Fitting a nanobody to a response regulatory domain

A surface that mixes exposed hydrocarbon with charged groups sets a binder two tasks: it must cover the nonpolar side chains, and it must compensate any polar group that it deprives of water. The target here, a response regulatory domain-containing protein, offers such a surface, with leucines and a phenylalanine lying among acidic and basic residues.

Target sequence: MSTGNAATLTGSRLPLKVLLIEDSAVIRESLSEALGSTGMLEVTGVAETADDAVRTLENDSFDAVIVDIQLRRGSGMDVLSYLHSKGMLEKLMAIVLTNYALATYRKRCQQLGVQHFFDKSLEFDRVIEVLDEFATGRQA

Starting nanobody: EVQLVESGGGLVQPGRSLTLSCAASGFTGTFLNMGWYRQAPGKQRELVAAINDVNTYNADSVKGRFTISRDNAKNSIYLQMNSLRPEDTALYYCAAWLNFLSGRYWGQGTQVTVSS

The predicted pose of the binder on its target:
């Protein structure tokens, strides 16, 4: 049973499971390869739409989720609202990675309790760094 | 041919300020993304600050101390470095890129040394 908002030593079984919510196959392939290179992380689920992402989150468990705001259908904000409404943002790490890193989205994500919001073009590598720290039990 | 030319590096005392400049030339389009990387001796190159038309980024180690800015008319970026510390000592490289999948165009670097 989890005792807090972040992964604990009881949740340190590796590799950590990552859900990738991203509609570009090329970007999904690049992220999956980069995340898997250390052996500490594995992309075990993908979704291209907000509805598919919510269904996946209802049916499987993940340690972290990477969310693009602009999806093939629906918005990553809907997925984040779902996670917030279920109290899941206290139990898994949610990372926004998007080309639409506008101030208004950043503020809304902060209000939902999302601690990591990255511009895909400027901060792509930060996703790996944050998740590696999370996997070792450090706060992101 | 694309060229990035850095300037403004030097030797400064801890707590002082320095401004780096980078001018881009030799291209027919506009780079969407530009930034500053740094490399200390024996360390890997790391992104310090970056800017595009929408947003800016600063590494945690420099937040509140460094400010990146851009002059699109001159295809130039600047890094205002305040409250400099010895751990900021590094070779600072300007970089430009079209998207995160593309390669980086690199400058030759400008040395910043922070010591008494």
């Amino acid at each position: 049973m989890s005792t807090g908002n972040a992964a604990t030593l009881t949740g340190s079984r590796l590799p950590l499971k990552v859900l990738l919510i991203e509609d570009s196959a090329v970007i999904r392939e690049s992220l999956s390869e980069a995340l898997g290179s250390t052996g500490m992380l594995e992309v075990t689920g993908v979704a291209e739409t907000a509805d598919d992402a919510v269904r996946t989150l209802e049916n499987d468990s993940f340690d972290a989720v990477i969310v693009d705001i602009q999806l093939r259908r629906g918005s990553g904000m809907d997925v984040l609202s779902y996670l917030h409404s279920k109290g899941m943002l206290e139990k898994l790490m949610a990372i926004v990675l998007t080309n639409y890193a506008l101030a208004t989205y950043r503020k809304r994500c902060q209000q939902l309790g999302v601690q990591h919001f990255f511009d895909k073009s400027l901060e792509f590598d930060r996703v790996i760094e944050v998740l590696d720290e999370f996997a070792t039990g450090r706060q992101a | 041919e694309v060229q990035l030319v850095e300037s403004g590096g030097g030797l400064v005392q801890p707590g002082r300020s320095l401004t780096l400049s980078c001018a881009a030339s030799g291209f027919t389009g506009t780079f969407l993304n530009m930034g500053w990387y740094r490399q200390a001796p024996g360390k890997q190159r790391e992104l310090v600050a970056a800017i595009n038309d929408v947003n800016t980024y600063n590494a945690d180690s420099v937040k509140g101390r460094f400010t990146i800015s851009r002059d699109n008319a001159k295809n130039s970026i600047y890094l205002q470095m305040n409250s400099l510390r010895p751990e900021d000592t590094a070779l600072y490289y300007c970089a430009a890129w079209l998207n995160f999948l593309s390669g980086r165009y690199w400058g030759q670097g400008t040395q910043v040394t922070v010591s008494s």

Residues are numbered sequentially along each chain, without an antibody numbering scheme, and all mutations are in the binder. Every structure and binding outcome described here is a computational prediction, not a measurement.

In the starting model, binder residues N33 in CDR1 and N52 and Y57 in CDR2 gather around target L122. In CDR3, W97 hydrogen-bonds to the backbone of target S121, while F100 and L101 lie against nonpolar side chains on the target's helices. Each candidate is made from the working design, the best so far, and compared with it.

1. N33→M replaces the CDR1 asparagine that rests against target L122. With methionine in place, the binder is predicted to fall far short of the working design, and no reliable pose emerges. Although methionine is chemically a reasonable partner for leucine, its greater length or its lack of an amide may be unsuitable here.

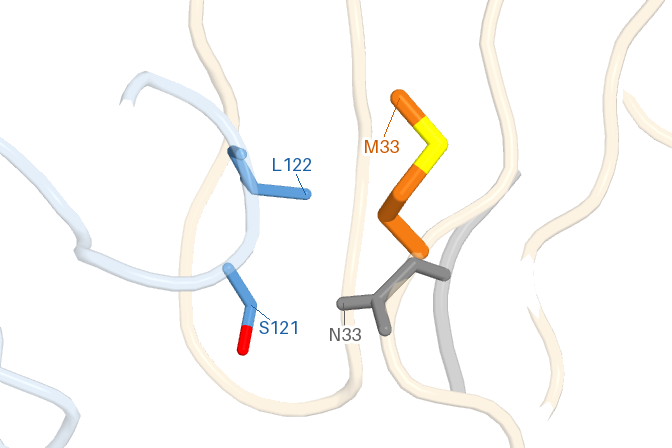
N33→M overlaid on the earlier pose near target S121 and L122, with the old side chain gray, the new one orange and target residues blue. Here and below, any dashes link polar atoms that lie close in one sampled model; the text goes by what most predictions agree on, which may be fewer bonds.

2. F100→L exchanges the CDR3 ring that touches target I27, K120 and F124 for a branched aliphatic group. The mutation weakens predicted affinity, so phenylalanine stays. The candidate cannot be placed with confidence, but leucine plausibly covers this patch less well than a broad, flat ring.

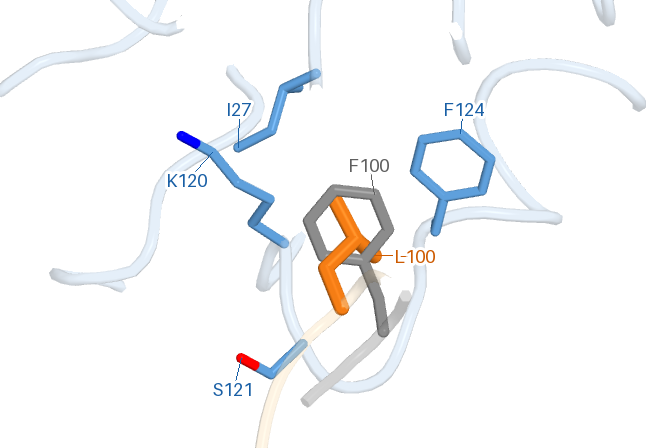
F100→L beside target I27, K120, S121 and F124.

3. N55→G removes a CDR2 side chain that only grazes target A101, R106, D119 and L122. Introducing glycine is expected to lower binding, and the mutation is dropped. The resulting pose is uncertain, and such light contacts hardly explain the loss. Glycine may loosen the loop, or the amide may contribute more than this model shows.

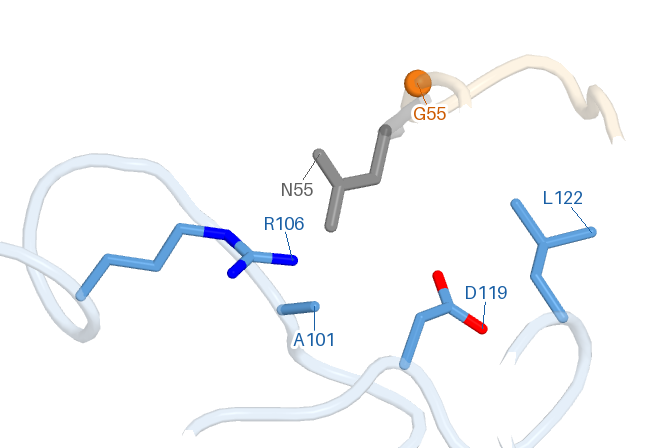
N55→G among target A101, R106, D119 and L122.

4. Y57→R puts a cation in place of the CDR2 tyrosine lying against target L122, E123 and R126. The mutation is predicted to favor complex formation strongly, and this candidate becomes the working design. Arginine still touches L122 and E123, and adds a hydrogen bond to the L122 backbone and a salt bridge to target D125. These gains presumably outweigh its closeness to the positive charge of target R126. Binder F100 also trades target I27 and K120 for S121 and D125, while binder L101 gains contact with target S30.

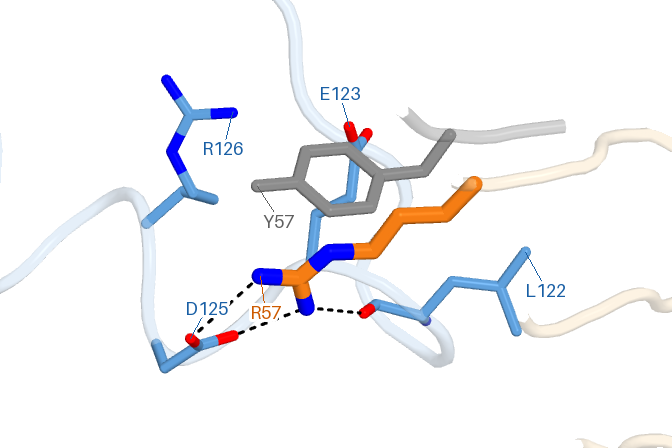
Y57→R with target L122, E123, D125 and R126.

5. V54→T swaps a methyl for a hydroxyl on the CDR2 residue that touches target L102. In sum, the computed change is about neutral, and valine is retained. Threonine contacts target A101 as well as L102, and binder N55 gains a hydrogen bond to target R106. The shared branched shape probably preserves the fit, while the added contacts bring no evident advantage.

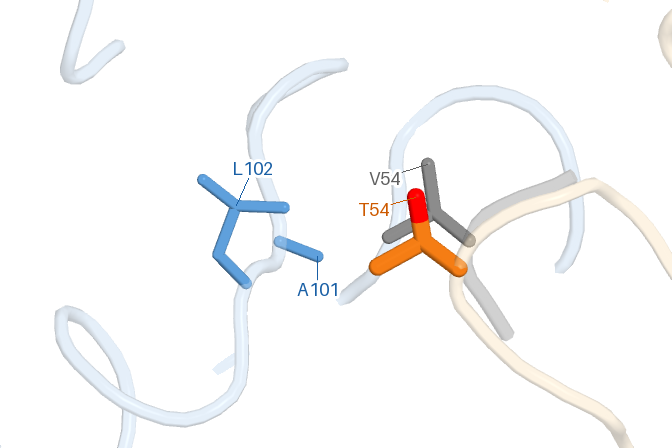
V54→T next to target A101 and L102.

6. N33→G strips away the CDR1 side chain that meets target L122. With glycine in place, the modelled binder badly underperforms the working design and has no dependable pose. Since both a longer side chain and none at all fare poorly, the position seems to need something close to asparagine's size and polarity.

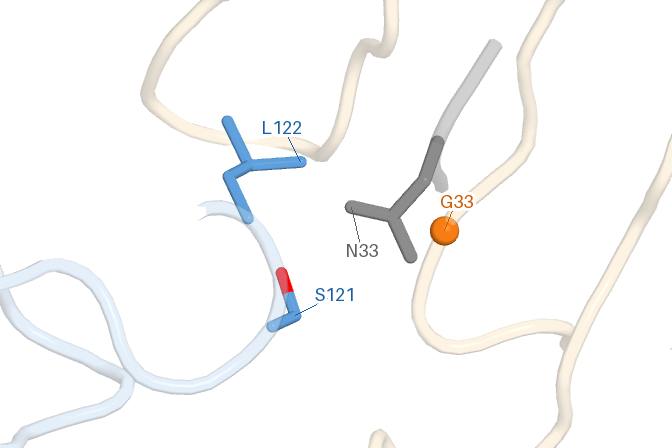
N33→G near target S121 and L122.

7. V54→D/R57→W/L101→I alters the valine on target L102, the arginine paired with target D125, and the leucine now lying against target I27, S30 and F124. The combination sharply weakens predicted affinity and is set aside. No trustworthy contacts are available. Loss of the salt bridge, a carboxylate beside a leucine, and altered branching in CDR3 could each contribute.

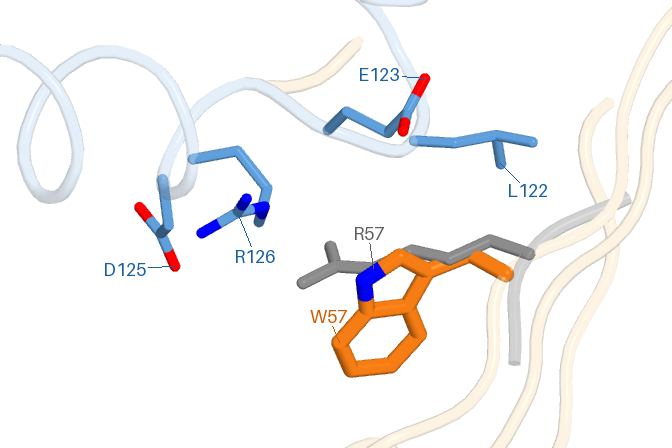
R57→W, one of this candidate's mutations, with target L122, E123, D125 and R126.

8. F100→W enlarges the CDR3 ring that now covers target S121, L122, F124 and D125. Introducing tryptophan is expected to raise binding, and it joins R57 in the working design. The indole touches the same residues, and elsewhere binder N55 gains a hydrogen bond to target R106. A larger aromatic face probably covers the same patch more completely.

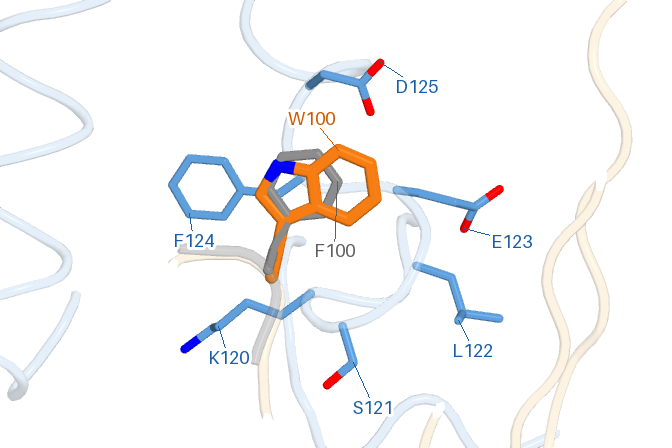
F100→W against the target stretch from K120 to D125.

9. N52→G/V54→M/R57→H recasts CDR2, where N52 hydrogen-bonds to target D119 and touches L122, V54 meets target L102, and R57 engages target D125 and the L122 backbone. Together the mutations are predicted to disfavor complex formation heavily, and none is kept. The binding geometry is unresolved. Removing polar anchors on both sides of target L122 is a plausible cause, though the individual effects cannot be separated.

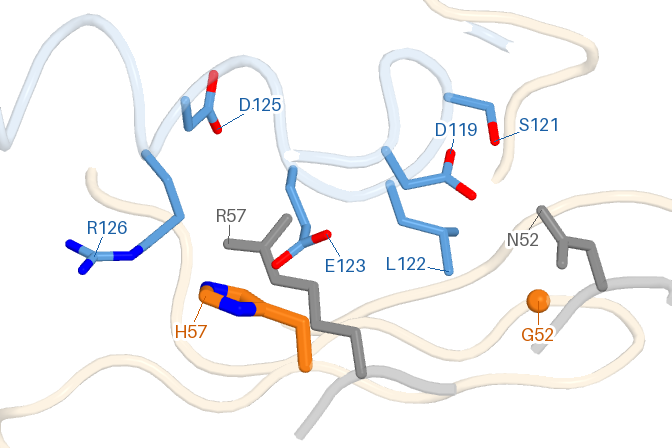
R57→H and N52→G around target D119, L122, D125 and R126.

10. R57→K keeps the positive charge of a residue that pairs with target D125, bonds to the L122 backbone and lies along L122, E123 and R126. The computed verdict is a large setback, with no convincing pose, and arginine stays. Charge alone appears insufficient. Arginine's flat guanidinium spreads its hydrogen-bond donors widely and may span partners that lysine's compact ammonium group cannot.

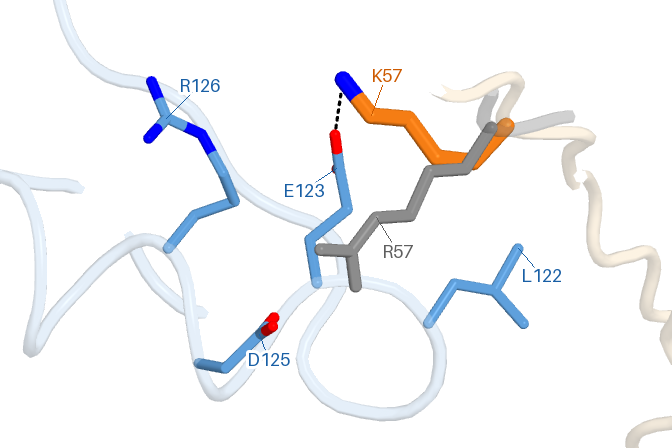
R57→K beside target L122, E123, D125 and R126.

11. N52→R/V54→L/L101→V changes the binder's partner for target D119, its contact with target L102, and the leucine over target I27, S30 and F124. With these in place, the binder is predicted to trail the working design by a wide margin, and its placement is uncertain. Arginine could in principle pair with D119, but extra bulk in CDR2 or shorter reach in CDR3 may spoil the fit.

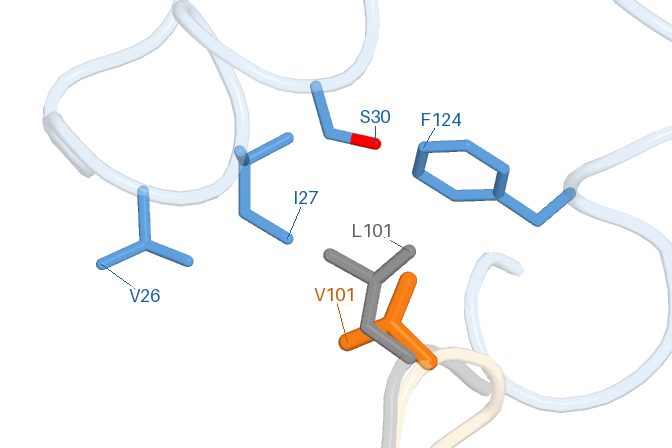
L101→V from this candidate, overlaid on the earlier pose near target V26, I27, S30 and F124.

12. W100→L takes the indole off target S121, L122, F124 and D125. This greatly weakens predicted affinity, leaving no well-defined complex, and tryptophan is retained. Leucine has now lost to both phenylalanine and tryptophan, which suggests that the patch rewards aromatic breadth beyond simple hydrophobicity.

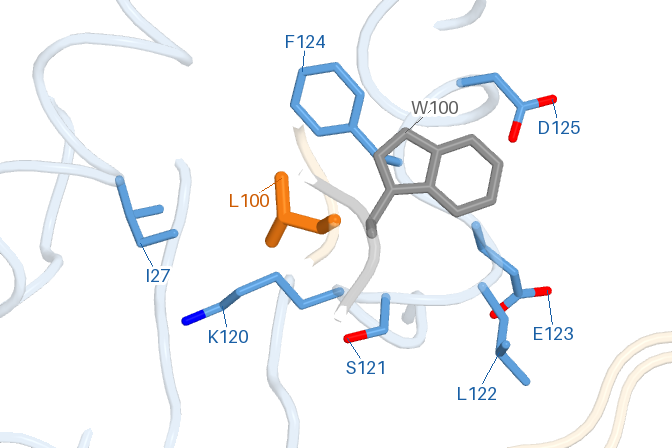
W100→L with target I27 and residues K120 to D125.

13. N55→Y/T56→L/W100→V involves both CDR2 and CDR3. In the working design, N55 hydrogen-bonds to target R106, D119 and the A101 backbone, T56 brushes target L122, and W100 covers the patch around target F124. Introducing the set is expected to lower binding steeply, so it is discarded. No credible pose results. A small aliphatic residue at position 100 fits the earlier losses, but the CDR2 mutations may also be costly.

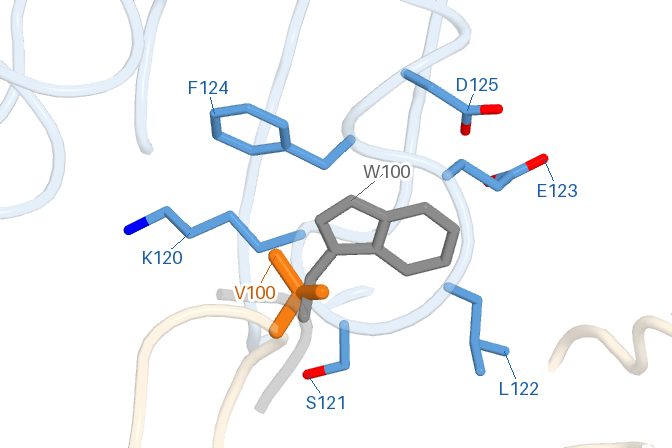
W100→V, one of this candidate's mutations, beside target residues K120 to D125.

14. N52→Y sets a phenol where an amide bonds to target D119 and leans on L122. The mutation is predicted to disfavor complex formation strongly, and asparagine remains. The model settles on no clear arrangement. Tyrosine can donate a hydrogen bond, but its hydroxyl probably lies too far out, and its ring may crowd the target loop.

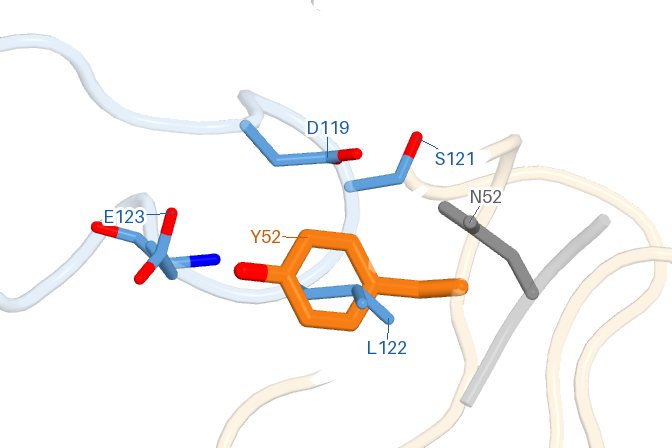
N52→Y overlaid on the earlier pose, with target D119, S121, L122 and E123.

15. I51→M/N52→F/W100→L replaces a CDR2 isoleucine that scarcely reaches target L122, the asparagine bonded to target D119, and the indole on target F124. Taken together, this is a major predicted setback, without a reliable pose, and the working design stands. W100→L is very damaging alone, and phenylalanine cannot reproduce the amide's hydrogen bond, so little can be inferred about I51→M.

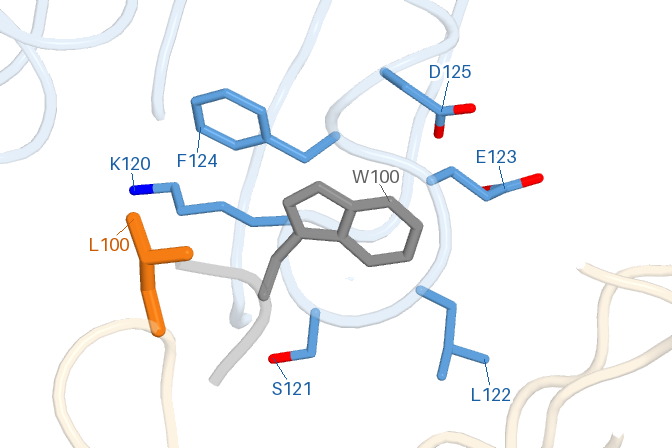
W100→L from this candidate, overlaid on the earlier pose beside target residues K120 to D125.

16. G29→S/V54→T/N99→D changes the valine on target L102, along with residues in CDR1 and CDR3 that have no persistent target contact. With these in place, the binder is predicted to outperform the working design, and all three are carried forward. T54 still touches target L102, while S29 and D99 make no steady contact, so the contacts do not explain the gain. V54→T alone is about neutral in an earlier background. An effect on loop shape or overall charge is possible, but no single mutation can be credited.

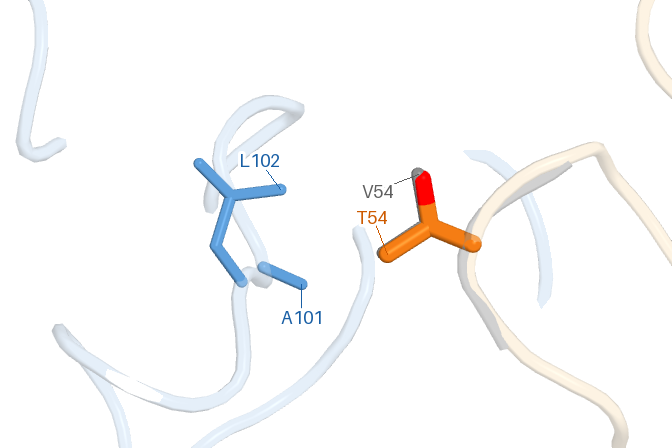
V54→T, one of this candidate's mutations, next to target A101 and L102.

17. N55→V substitutes a nonpolar branch for the amide bonded to target R106, D119 and the A101 backbone. The mutation weakens computed affinity and is not adopted. Valine rests against target D119 and L122, binder A50 and W97 gain contact with L122, and binder T54 reaches target A101. The added packing apparently fails to repay the lost hydrogen bonds.

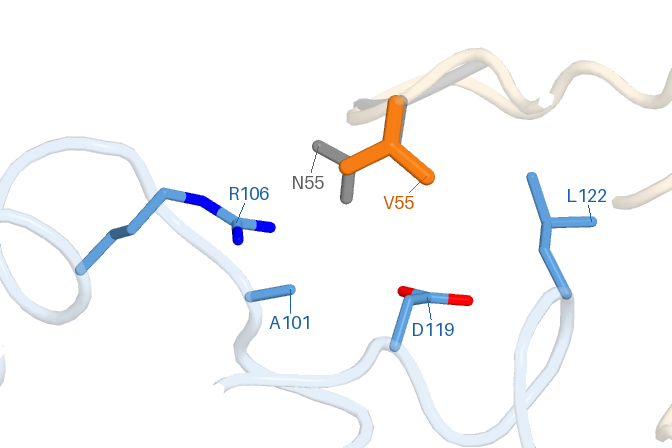
N55→V among target A101, R106, D119 and L122.

18. R57→Y/N58→Y/W100→F restores the starting residues in place of the arginine paired with target D125 and the indole over target S121, L122, F124 and D125. It also replaces N58, a CDR2 residue with no lasting target contact. Introducing these mutations is expected to lower binding greatly, and they are rejected. Y57 touches target L122, E123 and R126 without the salt bridge or backbone hydrogen bond, F100 keeps only target F124 and D125, and Y58 finds no steady partner. The reversions plausibly account for the loss, although a cost from Y58 cannot be excluded.

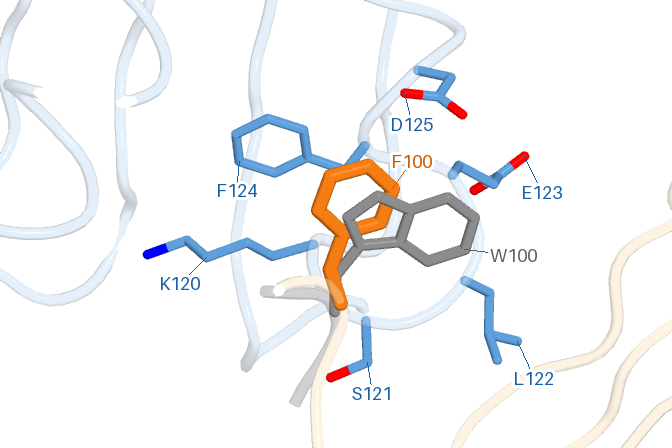
W100→F from this candidate, against target residues K120 to D125.

The best design overall is candidate 16, which carries G29→S/V54→T/Y57→R/N99→D/F100→W. It is predicted to bind far better than the starting nanobody, and its interface is modelled with confidence.

Final sequence: EVQLVESGGGLVQPGRSLTLSCAASGFTSTFLNMGWYRQAPGKQRELVAAINDTNTRNADSVKGRFTISRDNAKNSIYLQMNSLRPEDTALYYCAAWLDWLSGRYWGQGTQVTVSS

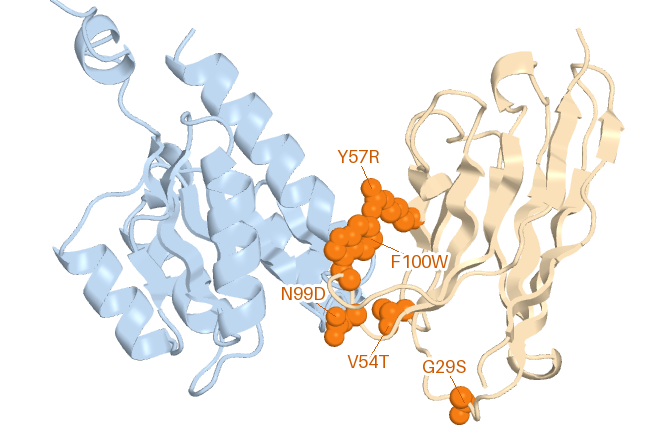
The whole final complex, with the target pale blue, the binder pale orange and side chains that differ from the start as orange spheres.

The predictions favor a binder that surrounds target L122 while satisfying the polar groups nearby. The clearest preferences are arginine at binder position 57, joining target D125 to the L122 backbone, and a broad aromatic at position 100, with tryptophan the best of those tried over target S121, L122, F124 and D125. Compact amides are favored at binder position 33, against target L122, at 52, bonded to target D119, and at 55, bonded to target R106, D119 and the A101 backbone.

Binder position 54 accepts valine or threonine against target L102. Binder W97 bonds to the target S121 backbone and binder L101 covers target I27, S30 and F124, although neither is tested alone. The predictions argue against lysine or tyrosine at 57, smaller aliphatic residues at 100, methionine or glycine at 33, a bulky ring at 52, and giving up the amide at 55. On this surface, matching charge or hydrophobicity appears to help only when side-chain shape and hydrogen-bond geometry also fit.